# Minibinder design against a DsrE family protein

Target, a DsrE family protein: MKLGIVLNTNDAESVWNAFRLANASLKENRETTVFLLGKAVECENIQKDDFDVQKELNSFKESNGRLLACGTCLRLREQKTKVCSVSSMQELLELVKESDKLISLG

Starting design, a 66-residue minibinder: AIIETLVKIIEEVQKFTEKLVDEREKYKKRKNNKKIIKKLEKLIKFGLKILDFLNSSFDIVISILA

Predicted complex (target, then binder):
Amino acid sequence: MKLGIVLNTNDAESVWNAFRLANASLKENRETTVFLLGKAVECENIQKDDFDVQKELNSFKESNGRLLACGTCLRLREQKTKVCSVSSMQELLELVKESDKLISLG
Amino acid sequence: AIIETLVKIIEEVQKFTEKLVDEREKYKKRKNNKKIIKKLEKLIKFGLKILDFLNSSFDIVISILA
């Protein structure tokens, strides 16, 4: 069973909970992909004391979670990623088709 | 169908906004085009606002159809 999560917000609590969900899915032995769309491509730079996004994001990567970032979204924001695989809207379409369940958090 | 259409619309607005960025970079190389560069930056900011709206619509569409 494959879970696809489209994340389209840079709100610290929302991003934190998104990766908590993604980590819980990996613990259930489900293939899990998080696709960062729009301003969510900024999420690796979030620093918020109450919501440790970095901890949850690092756990997702260490647990072999698939973390994709929209390349155009990065370019439009003059941003580079150290943790994400640079992806595309075509790969988002493929994620939509391939996921057994798809959710969007924003 | 609707989800795929929304993804394609987002992609087209992204392409348009990228063209505006490309034009801005061309004018930066020519020097003394501050007025044109400022207008292009306003249009790029508007394009990003449209994308924010379309991306937020993605949540709604998926919640209805999923």

The target site combined a helical face with an adjoining patch of strands and loops. The helices supplied hydrophobic L76, M89, L92, L93 and V96, polar T72, and charged K39, R75, R77 and K97. The strands contributed V6, L37, C70, L102 and S104, and the loops N8, E78 and G106. The binder's helix 1 lay along the helical face, while helix 2 ran from target L76 and R77 across the strands.

All structures and binding outcomes here were computed, not measured. Each round mutated the incumbent, the best design up to that point, and was compared with it.

Round 1. Carrying F58Y, the binder was predicted to bind less well than the incumbent. F58, on helix 2, had rested against target V6. The mutant gave no reliable model of the complex, but the added hydroxyl may have been costly to bury against a nonpolar side chain.

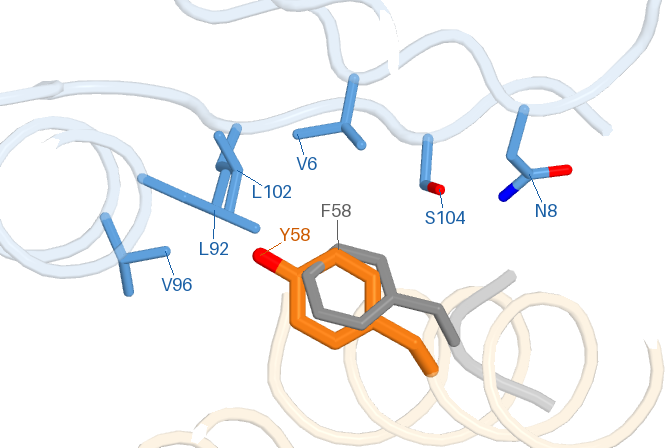
F58Y near target V6, L92 and S104, with the old side chain in gray, the new one in orange and target residues in blue. Only one of the repeated predictions is pictured each time, with dashes for its possible hydrogen bonds; only those that persist from model to model count as bonds in the text.

Round 2. F58H: a far worse binder, by prediction. The contact with target V6 could not be followed because the mutant's placement was uncertain. Histidine, like tyrosine, brings polar atoms to the ring, which again suggested a preference for a hydrophobic side chain. The starting design was retained.

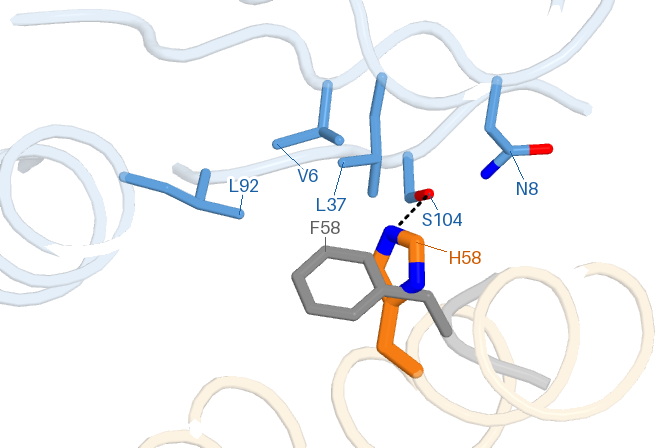
F58H with target V6, L37 and L92.

Round 3. In the E11A variant, the modelled interaction with the target was essentially preserved. Glutamate and alanine at this helix 1 position both touched target M89, so the carboxylate appeared to add little. The mutation was not carried forward.

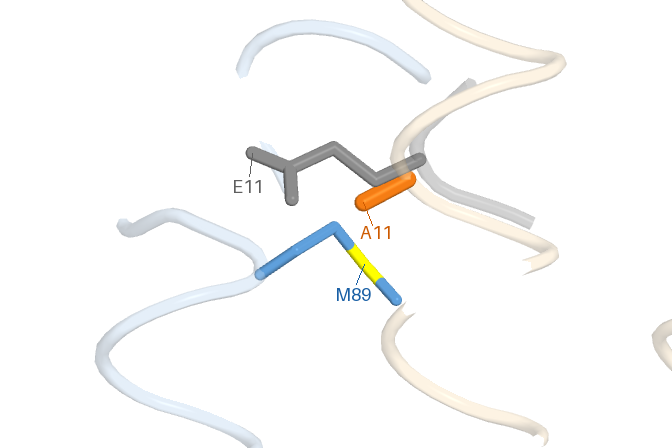
E11A beside target M89.

Round 4. With I62R, predicted binding fell below the incumbent's. I62, near the end of helix 2, had lain against target L102, I103 and S104. No dependable binding geometry emerged for arginine, whose long, charged side chain probably suited this largely nonpolar strand poorly.

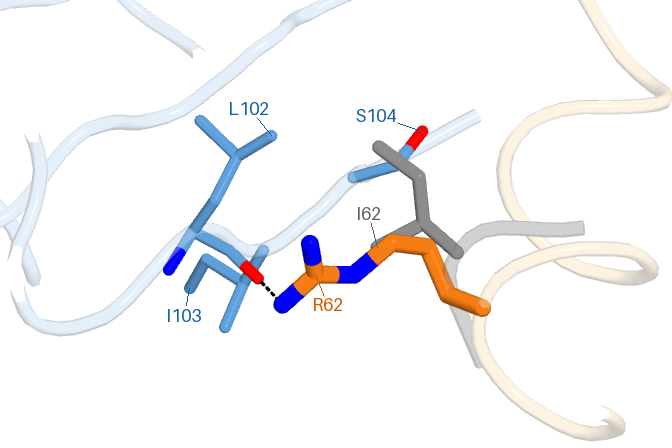
I62R with target L102, I103 and S104.

Round 5. V21M: no real change in predicted binding. On helix 1, valine had only grazed target L76, whereas the longer methionine reached both L76 and E78. Binder F58 gained target L92, and binder I62 lost target I103. The extra reach brought no net benefit, and V21 stayed.

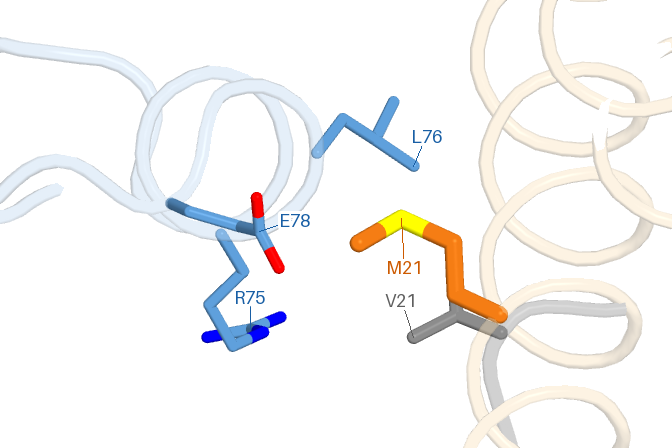
V21M with target R75, L76 and E78.

Round 6. In the E18H variant, the computed interaction was weakened. E18, on helix 1, had formed a salt bridge with target R75 and leaned on T72 and L76. The mutant could not be placed reliably, but losing the negative charge opposite the arginine was a plausible cause.

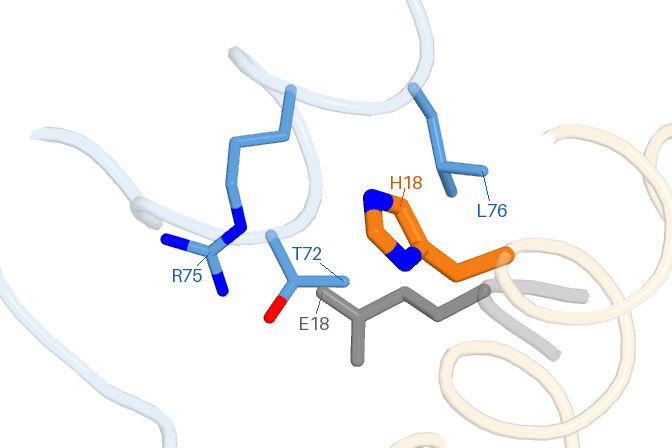
E18H with target T72, R75 and L76.

Round 7. Carrying T17F, the binder improved in predicted binding and became the incumbent. Threonine on helix 1 had sat against target L76, which the phenylalanine merely brushed. Elsewhere, binder E18 and V21 settled against target R75 and binder L48 against target R77, while binder V7 lost target M89. The benefit may therefore have been indirect, through the seating of the helices.

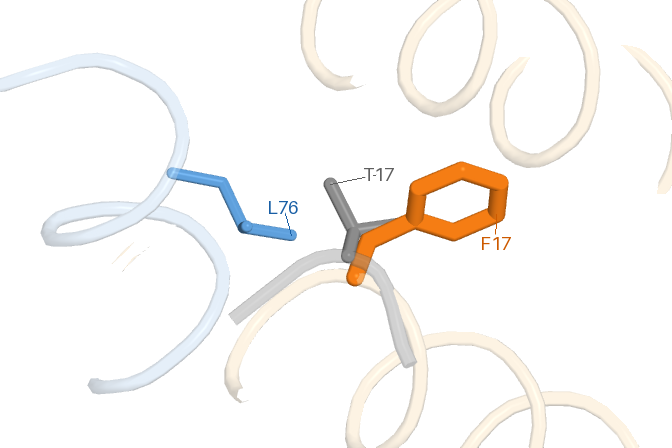
T17F beside target L76.

Round 8. Q14M: a far worse binder in the prediction. Glutamine on helix 1 had touched target T72 and M89, and methionine added C70 and C73. Binder V7 and F58 also gained contacts. However, binder N55 lost its hold on target N8, including a backbone hydrogen bond, and binder D59 fitted less closely against target S104. The methionine may have gained its contacts at the expense of helix 2.

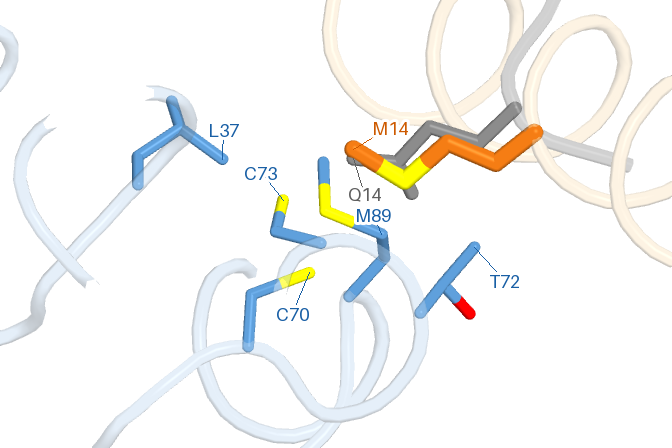
Q14M with target C70, T72, C73 and M89.

Round 9. In the L48F variant, the predicted interaction was weakened. Both side chains at this helix 2 position met target L76 and R77. Binder F17 moved closer to L76, but target R75 lost its packing with binder E18 and V21 and its salt bridge with binder D22. The larger ring seemed to disturb neighbouring helix 1.

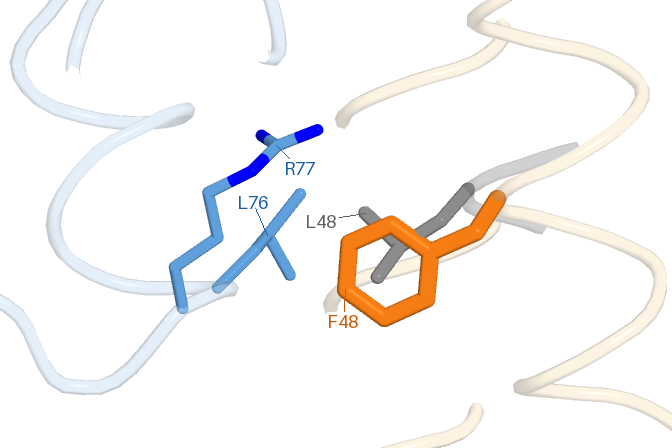
L48F with target L76 and R77.

Round 10. With F58I, modelled binding was about level with the incumbent's, and F58 was kept. Phenylalanine had contacted target V6 and S104, while isoleucine made only a glancing contact with L37. Set beside the tyrosine and histidine results, this suggested that staying nonpolar mattered more than having a ring.

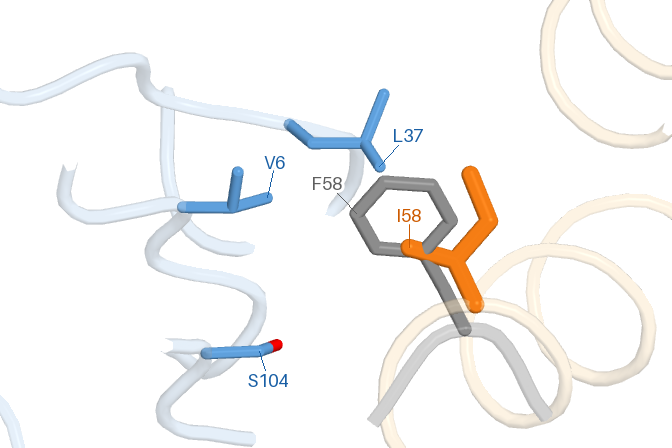
F58I with target V6, L37 and S104.

Round 11. D59P: little change in predicted binding, so it was not adopted. Aspartate on helix 2 had hydrogen-bonded to target N8, S104 and the G106 backbone. Proline kept only packing against S104. Binder F58 traded target V6 for L37, and binder V7 regained target M89. The hydrogen bonds appeared dispensable, even with a replacement that usually strains a helix.

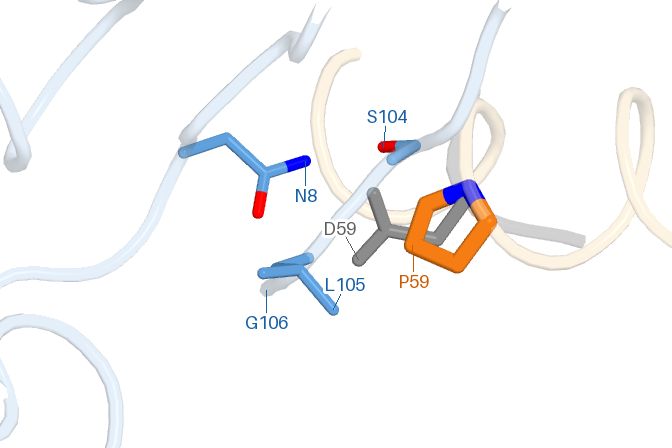
D59P with target N8, S104 and G106.

Round 12. In the S57L variant, the computed interaction was strengthened, making it the incumbent. Neither residue at this helix 2 position made lasting contact with the target. An unfavourable approach of binder E25 to the similarly charged target E78 disappeared, but the contacts offered no direct explanation. Leucine favors helices more than serine does and may have steadied the binder's fold.

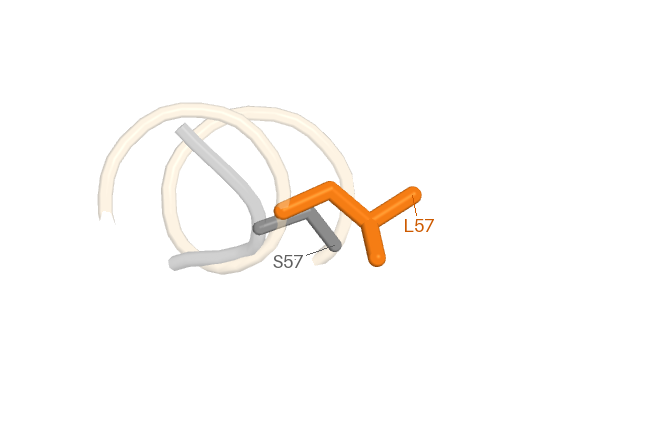
S57L, with no target residue near enough to be drawn.

Round 13. Carrying the reversion F17T, the binder was impaired in predicted binding. Threonine again sat closer to target L76 than phenylalanine had, and binder E4 gained a salt bridge to target K97. Yet binder E18 lost its packing against target R75, as did binder L48 against target R77. This supported an indirect role for F17, which was retained.

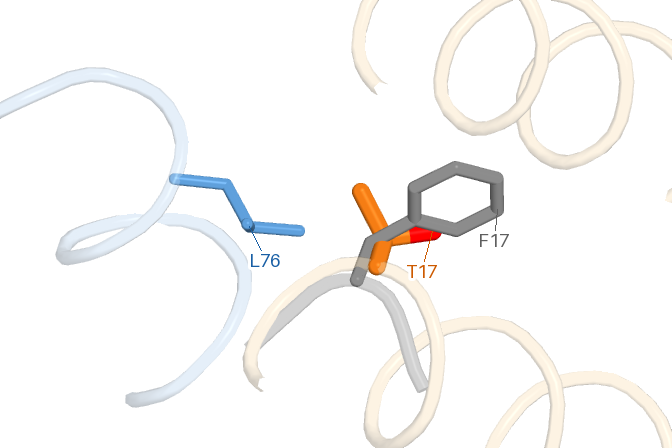
F17T beside target L76.

Round 14. V21I: a worse binder, as modelled. Isoleucine kept valine's contact with target R75 and added L76, so the contacts did not account for the decline. As with methionine earlier, a larger side chain touched more of the target without helping.

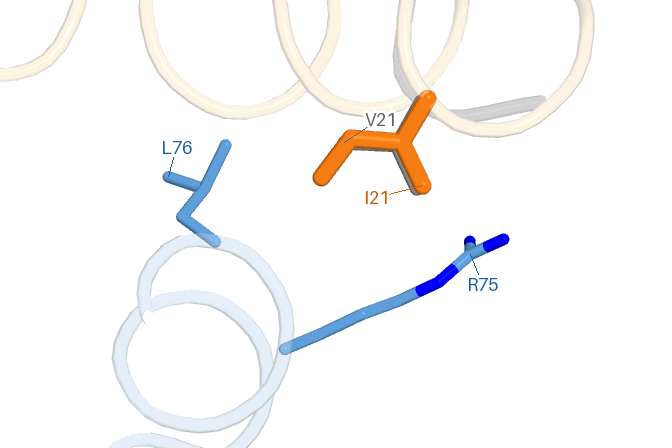
V21I with target R75 and L76.

Round 15. In the D59V variant, the predicted interaction was strengthened, and this design took over as incumbent. Valine replaced the hydrogen bonds to target N8 and S104 with packing against the same residues. Binder E4 gained a salt bridge to target K97, and binder F17 and D52 closed on target L76 and K39 respectively, although binder V7, N55 and F58 lost contacts. Removing a partly buried charge may have helped, a benefit that proline's helix strain could have cancelled earlier.

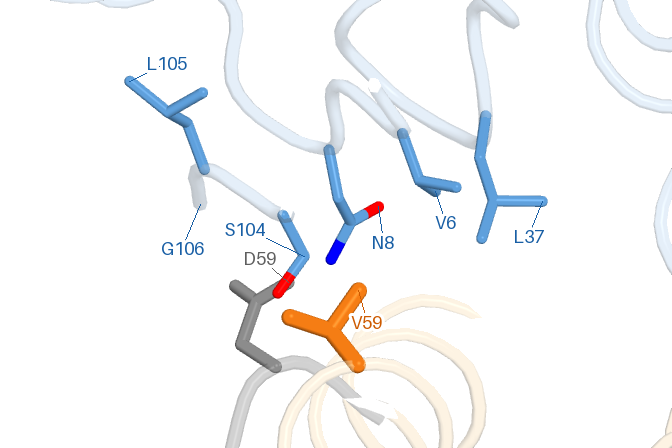
D59V with target N8, S104 and G106.

Round 16. With E4M, predicted binding dropped far below the incumbent's. At the start of helix 1, methionine kept the contact with target L93 but could not replace the salt bridge to K97. Binder I62 also lost target V6. The charge pair probably helped anchor this end of the interface.

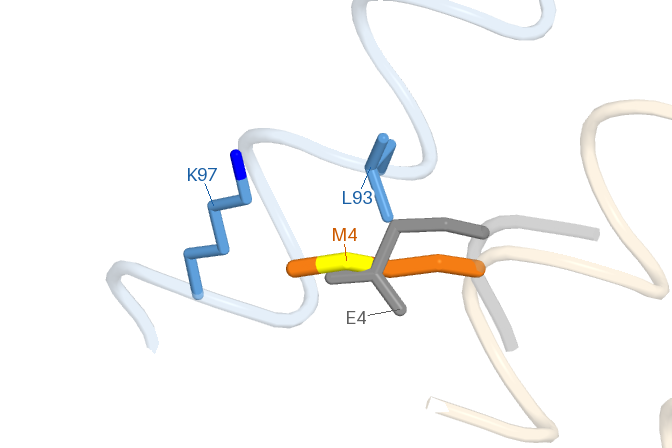
E4M with target L93 and K97.

Round 17. L48W: a far worse binder, by prediction. Tryptophan still met target L76 and R77, and binder E18 gained L76. However, the salt bridges from binder D22 to target R75 and from binder D52 to target R77 broke, and D52 also left target K39. The penalty grew from phenylalanine to tryptophan, consistent with bulk displacing nearby charge pairs.

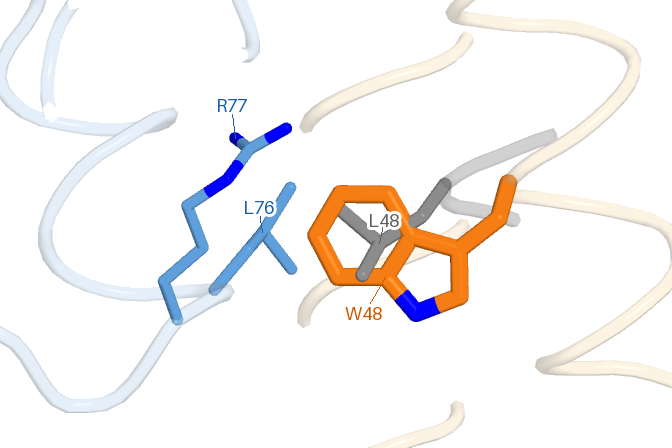
L48W with target L76 and R77.

The best design overall was the round 15 variant, carrying T17F, S57L and D59V. It was predicted to bind far better than the starting design, with a confidently modelled interface.

Final design: AIIETLVKIIEEVQKFFEKLVDEREKYKKRKNNKKIIKKLEKLIKFGLKILDFLNSLFVIVISILA

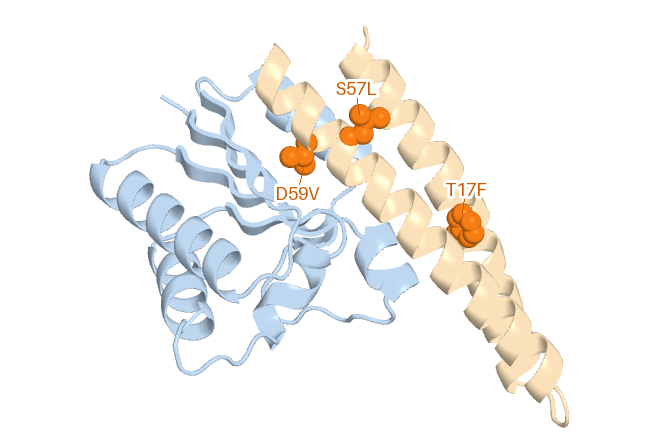
The final complex, with the target in pale blue, the binder in pale orange and the side chains changed from the start as orange spheres.

For this target, the predictions favored acidic binder residues facing its basic ones: E4 opposite K97, E18 and D22 opposite R75, and D52 opposite R77. Of these, only E4 and E18 were mutated directly. Binder R24 also paired with target E78, although binder E25 was again close to that like charge in the final model.

On the strand side, they favored nonpolar binder residues: phenylalanine or isoleucine at 58, valine at 59 and isoleucine at 62. Binder V7, I10 and E11 covered target M89, with alanine tolerated at 11. Around target R75, L76 and R77, the preferred binder combination was F17, V21 and L48. Leucine at binder position 57 helped from outside the interface.

The predictions argued against polar rings at binder position 58, arginine at 62, aromatic bulk at 48, methionine at 14, isoleucine at 21, and removing the negative charge at 4 or 18. Extra contact at the mutated position was a poor guide, particularly when polar interactions elsewhere were lost.